# Working through nanobody edits against a MerR family regulator

The target is a MerR family transcriptional regulator from Leptolyngbya sp. FACHB-261, possibly just one domain of it. The site is mostly helical, mixing hydrophobic and polar side chains beside a short loop.

Target sequence: MRLTQILQPQLCISVSSIARFLGIPEQMICRYEHWPHQLFVHRKDRGGQLVSYRVFAEWVEACAKTIQACADLRVLEWLGQVIRAECQRFDYSEPVVEKWRQLWRQQHYQLRVTRALAAKTASTPSQGLGQS

Starting nanobody (VHH) sequence: EVQLVESGGGLVQPGRSLTLSCAASGFTFGRGLSGWYRQAPGKQRELVAAILFGATFYADSVKGRFTISRDNAKNSIYLQMNSLRPEDTALYYCAASEPPRSSFQYWGQGTQVTVSS

Predicted structure:
């Protein structure tokens, strides 16, 4: 599974972000659509054009939010592999890569703490209550 | 108040299929990680399948046999279980999380799946 398949369904790129990236006024944008692999933009001055999602801050933030939404250690480890493959295929700035790496490490640490606490509680003897 | 209610468990013969459902109230699926865990007697609870935005994850032991899905209109997640085996016998739990929390906040009561001749 590719990072685009994970992030595209949740993306909401603003018209202001598109106009800023393209260097055009917002009024020049007739419409835009979140296609499966790229953003489609219909401009008054040029017709249709495709733009990579990767150029937008919303893309970077969607990945960050996805890391922070991983509530299971195995899913987070799998997501880390998807992001690593993404960074090998596309040229990201070091600040973006480091942001994602730091958020991943922080989330990984939190989930390991949660699992350790659950394991410690499960090994405590109980009297007729649930056992793991 | 949040409730997750599982249904669809039962006793089935090996090779048969079941569909588990988990309906939510007081909570909306799709904003965080949701999924299915199972626990057999004397074993550790294990993740079976999870869904996060456009992504699905499966444990190796169920990959190709089980399918997780989400229906936003019914505010529910499902687990389609095909080609069931005796080792799939367990209590199946629905779990859900809501950002910014880092762990699952909501758990169902569980539904029993028993695969036996």

All structures and binding effects here are computed, and none has been checked by experiment. Numbering runs sequentially along each chain rather than following an antibody scheme.

At the start, the binder's CDR2 lies against the helices: Leu52 meets target Thr66, Phe53 meets target Gln10 and Thr66, Ala55 meets target Ile6 and Trp78, and Phe57 meets target Arg74, Val75 and Trp78. Leu33 in CDR1 covers target Ala71, Asp72 and Val75, and Phe104 in CDR3 also reaches Ala71. From the framework, Tyr37 hydrogen-bonds to target Asp72, and Leu47 rests against it.

## Trial 1

What does changing alanine 55 to tyrosine, serine 97 to isoleucine and serine 103 to methionine do to affinity? It sharply reduces predicted affinity, so the starting design stays.

Ala55 sits against target Ile6 and Trp78, while the CDR3 serines only graze the target. The edited binder cannot be placed reliably. Tyrosine may be too bulky at 55, but every edit here adds bulk.

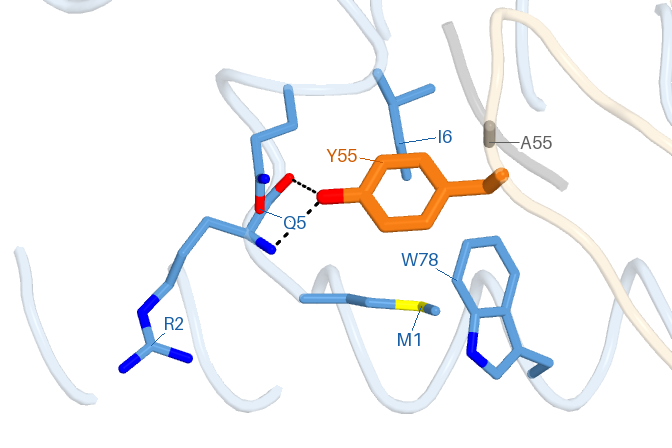
Alanine 55 to tyrosine, with the old side chain gray, the new one orange, and target residues including Ile6 and Trp78 blue. These views use one predicted model apiece and draw its polar contacts as dashes; the text counts only contacts that most of the models share.

## Trial 2

How would you describe the impact of leucine 33 to valine and phenylalanine 53 to leucine on binding? Strongly negative, by prediction, and both edits are dropped.

No dependable complex emerges. Smaller side chains may fall short of target Ala71, Asp72 and Val75 from position 33, or of target Gln10 and Thr66 from position 53.

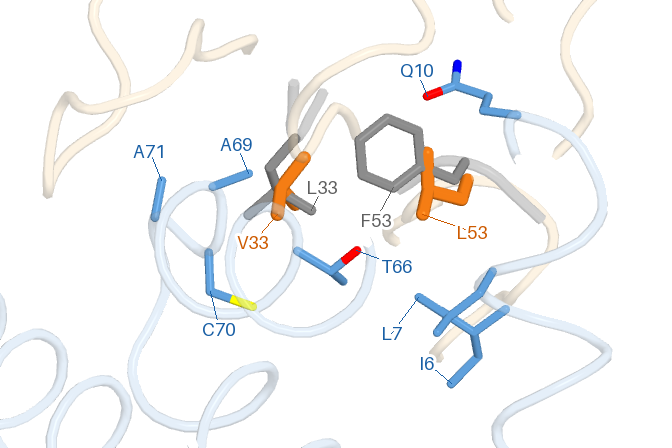
Phenylalanine 53 to leucine and leucine 33 to valine, near target Gln10, Thr66 and Ala71.

## Trial 3

Do glycine 54 to tyrosine and serine 102 to proline improve recognition of the target? Yes, predicted recognition improves, and this becomes the best design so far.

Both old residues only brush the target. Now Tyr54 in CDR2 lies against target Pro9, and Pro102 in CDR3 against target Gln110. Aromatic rings pair well with proline, and a proline can stiffen a loop, so either edit could contribute.

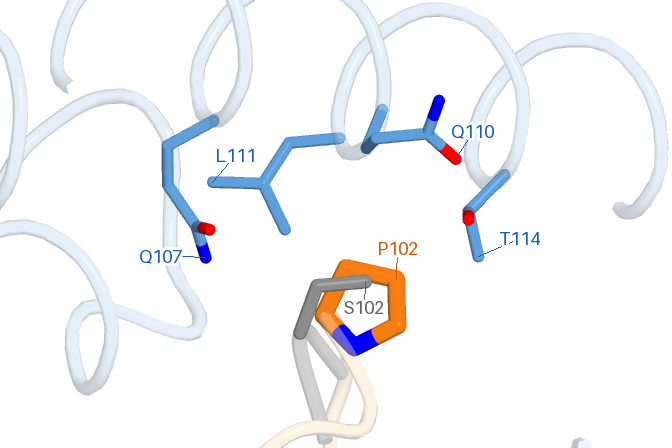
Serine 102 to proline, near target Gln107, Gln110, Leu111 and Thr114.

## Trial 4

What happens to affinity with glycine 32 to asparagine and phenylalanine 57 to tyrosine? It is predicted to fall steeply, so neither edit is kept.

Gly32 in CDR1 skims target Ala69, and Phe57 covers target Arg74, Val75 and Trp78. After the edits, the binder's placement is uncertain. Burying a hydroxyl may be costly, or CDR1 may need glycine's backbone freedom.

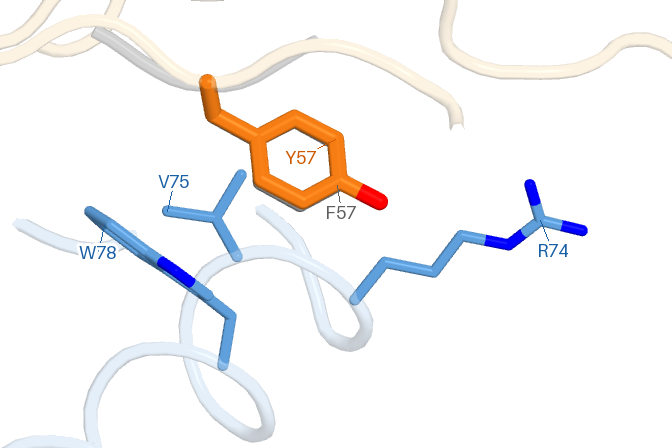
Phenylalanine 57 to tyrosine, beside target Arg74, Val75 and Trp78.

## Trial 5

What is the impact of leucine 52 to methionine and phenylalanine 53 to glutamine? Very negative for modelled binding, and the trial 3 design stays.

Both original residues press on target Thr66 and Ala69, with Phe53 also reaching target Gln10 and Lys65. The variant has no convincing bound arrangement. Its more flexible side chains may fit this helical surface less snugly.

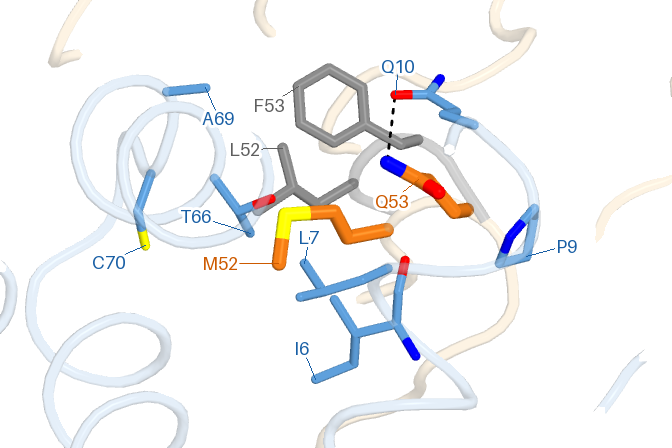
Phenylalanine 53 to glutamine and leucine 52 to methionine, near target Gln10, Thr66 and Ala69.

## Trial 6

Do leucine 33 to phenylalanine, serine 103 to isoleucine and phenylalanine 104 to tyrosine confer better recognition? Yes, computed recognition improves, and all three carry forward.

Phe33 keeps leucine's partners, target Ala71, Asp72 and Val75, but offers a broader face. Position 103 shifts from target Thr114 to Leu111, a natural hydrophobic match for isoleucine. Tyr104 gives up target Ala71 and finds no stable partner.

Elsewhere, binder Gln105 picks up Ala71 and Leu52 gains target Cys70, while Phe53 loses target Lys65 and Pro102 loses target Gln110. Better packing at 33 or 103 is plausible, though neither is isolated.

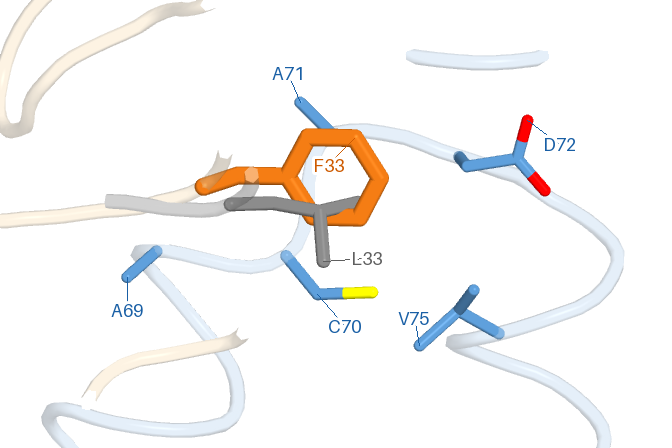
Leucine 33 to phenylalanine, beside target Ala71, Asp72 and Val75.

## Trial 7

What do phenylalanine 33 to leucine and phenylalanine 57 to tryptophan do to affinity? They greatly reduce it in the model and are discarded.

Leu33 retains the same partners, and Trp57 adds target Arg74 to Val75 and Trp78. The binder's Pro102 backbone gains a hydrogen bond to target Gln107, while Gln105 loses target Ala71. These contacts do not explain so large a drop.

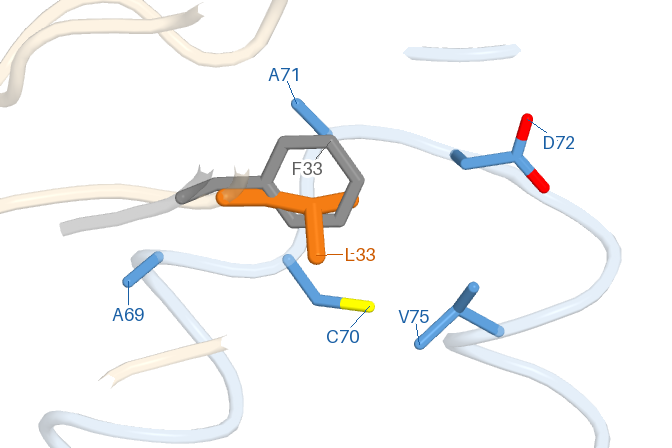
Phenylalanine 33 to leucine, beside target Ala71, Asp72 and Val75.

## Trial 8

How would you rate the effect of phenylalanine 57 to arginine and tyrosine 104 to histidine? Severely negative for predicted binding, so the trial 6 design stays.

The binder docks differently. Position 57 leaves target Val75 and Trp78 to hydrogen-bond with target Thr114, and the previously free position 104 grazes target Leu117 and Ser123. A charged side chain probably suits the original hydrophobic patch poorly.

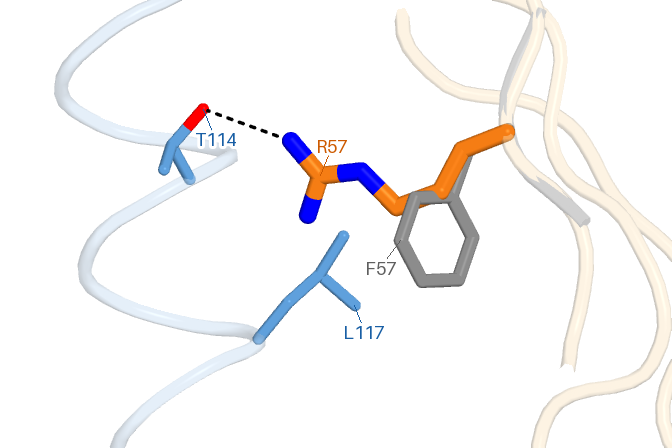
Phenylalanine 57 to arginine, with the old binder laid onto the new pose near target Thr114 and Leu117.

## Trial 9

Is the target better recognized after phenylalanine 33 to aspartate, leucine 52 to isoleucine and phenylalanine 53 to leucine? No, predicted recognition is far worse, and the edits are dropped.

There is no trustworthy complex to inspect. Phe33 lies against target Asp72, so an aspartate there could be repelled. The CDR2 edits may also disturb packing on target Thr66 and Ala69.

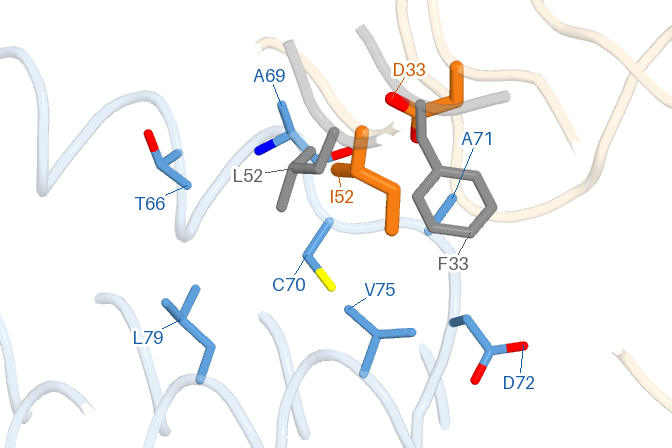
Leucine 52 to isoleucine and phenylalanine 33 to aspartate, near target Thr66, Ala69, Asp72 and Val75.

## Trial 10

Where does affinity go with phenylalanine 53 to alanine and isoleucine 103 to proline? Far down, by prediction, so the best design so far is unchanged.

Without its ring, position 53 loses target Gln10, Thr66 and Ala69 and merely brushes target Ile6. Pro103 keeps target Leu111 and adds Thr114. The lost ring looks the likelier cause, although proline could also strain CDR3.

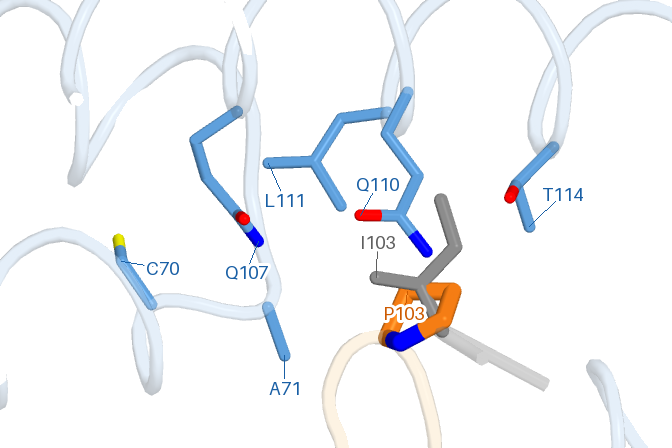
Isoleucine 103 to proline, near target Gln110, Leu111 and Thr114.

## Trial 11

How do phenylalanine 53 to tyrosine and alanine 55 to tyrosine affect binding? The expected effect is strongly negative, and neither is retained.

The model cannot settle on a placement. Position 53 gains a hydroxyl where it had fitted against target Gln10, Thr66 and Ala69. Tyr55, also present in trial 1, may crowd target Ile6.

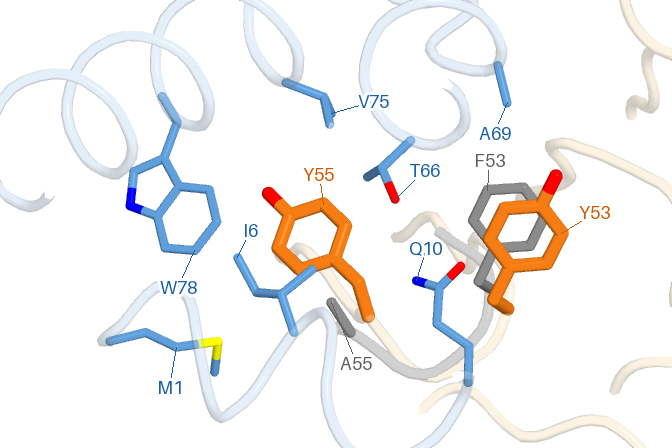
Phenylalanine 53 to tyrosine and alanine 55 to tyrosine, near target Ile6, Gln10, Thr66 and Trp78.

## Trial 12

Does recognition benefit from phenylalanine 53 to methionine, serine 97 to asparagine and tyrosine 104 to phenylalanine? No, modelled recognition worsens greatly, and the trial 6 design stays.

No reliable complex forms in the prediction. Phe104 was tolerated earlier, which points toward the other edits. Methionine lacks a flat face for target Gln10 and Thr66, and Asn97 may crowd target Ala69 and Ala71, which serine only skims.

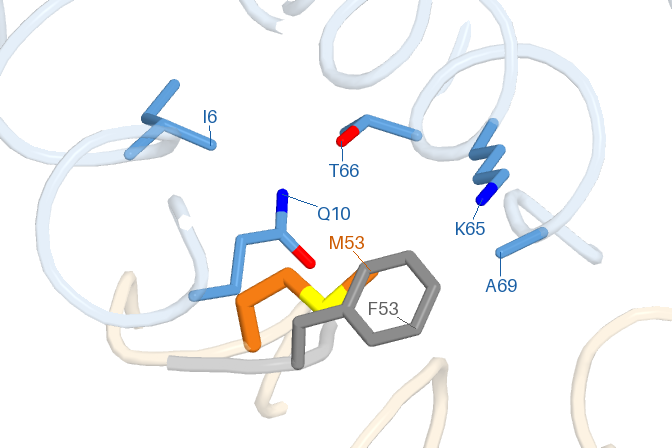
Phenylalanine 53 to methionine, near target Gln10, Thr66 and Ala69.

## Trial 13

What do phenylalanine 33 to leucine and alanine 55 to valine mean for affinity? A large predicted loss, so both are set aside.

Leu33 adds target Cys70, Val55 adds target Trp78, and binder Tyr104 reaches target Ala71. However, binder Leu47 loses target Asp72, and Leu52 loses target Thr66 and Cys70. The local gains may come at the cost of how the neighboring residues sit.

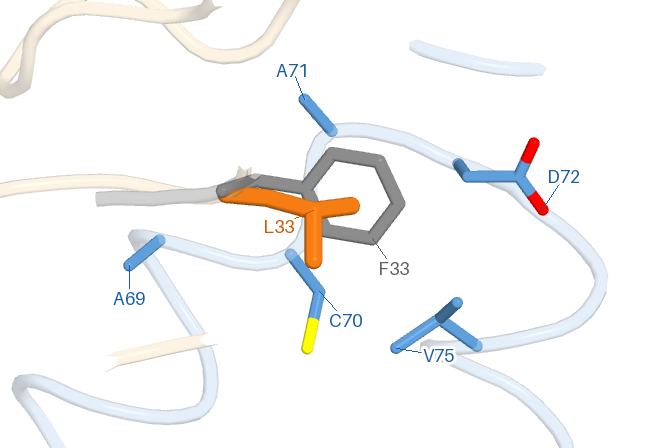
Phenylalanine 33 to leucine, near target Cys70, Ala71, Asp72 and Val75.

## Trial 14

How would you describe the impact of threonine 56 to proline and glutamine 105 to leucine? Positive for predicted binding, making this the best design so far.

In CDR2, Pro56 rests against target Met1, which threonine hardly reaches. In CDR3, Leu105 keeps glutamine's contact with target Ala71. Each edit puts a nonpolar side chain against a nonpolar partner, so either may account for the gain.

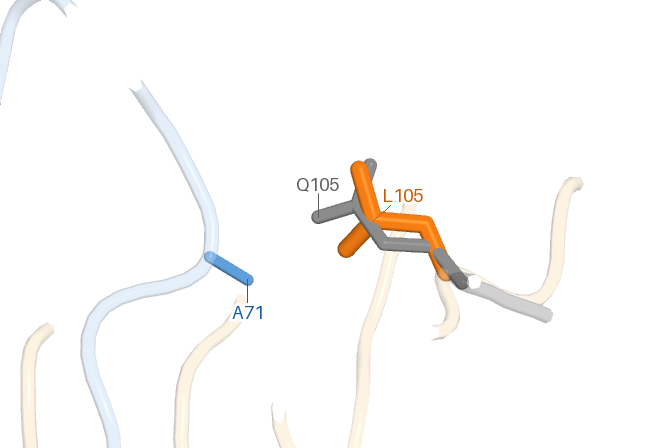
Glutamine 105 to leucine, beside target Ala71.

## Trial 15

Do phenylalanine 57 to leucine and isoleucine 103 to threonine improve recognition? No, it is predicted to worsen sharply, and neither edit is kept.

Leu57 still meets target Val75 and Trp78. Thr103 holds target Leu111 but loses Gln110, and binder Leu47 loses target Asp72. The smaller side chains probably bury less hydrophobic surface, even where contacts persist.

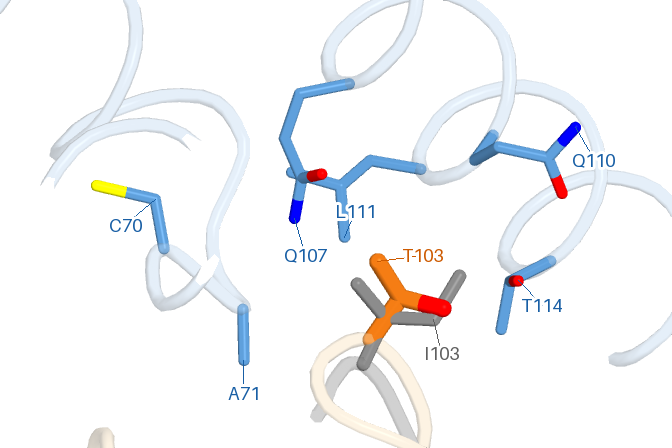
Isoleucine 103 to threonine, near target Gln110, Leu111 and Thr114.

## The resulting design

The best design overall comes from trial 14 and is predicted to bind far better than the start. It carries Tyr54 and Pro102 from trial 3, Phe33, Ile103 and Tyr104 from trial 6, and Pro56 and Leu105 from trial 14.

Final sequence: EVQLVESGGGLVQPGRSLTLSCAASGFTFGRGFSGWYRQAPGKQRELVAAILFYAPFYADSVKGRFTISRDNAKNSIYLQMNSLRPEDTALYYCAASEPPRPIYLYWGQGTQVTVSS

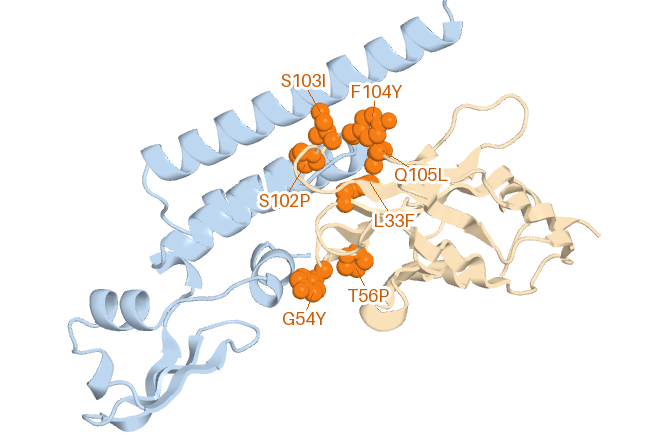
The final complex, with the target pale blue, the binder pale orange, and side chains that differ from the start as orange spheres.

## What this target wants

Every trial combines edits, so preferences at single positions are inferences. The predictions favor a hydrophobic, ring-rich CDR2: Leu52 and Phe53 against target Thr66 and Ala69, Tyr54 against target Pro9 and Gln10, a small Ala55 against target Ile6, Pro56 against target Met1, and Phe57 against target Val75 and Trp78.

Around the target's Ala71 and Asp72, they favor the binder's aromatic Phe33 and aliphatic Leu105, supported by the unedited Leu47 and the Tyr37 hydrogen bond. The binder's hydrophobic Ile103 extends the interface to target Gln110 and Leu111.

The predictions argue against replacing phenylalanine at binder position 53 or 57, even with another aromatic, against enlarging Ala55, and against a smaller or acidic residue at 33. They favor keeping that core intact while adding nonpolar packing around it.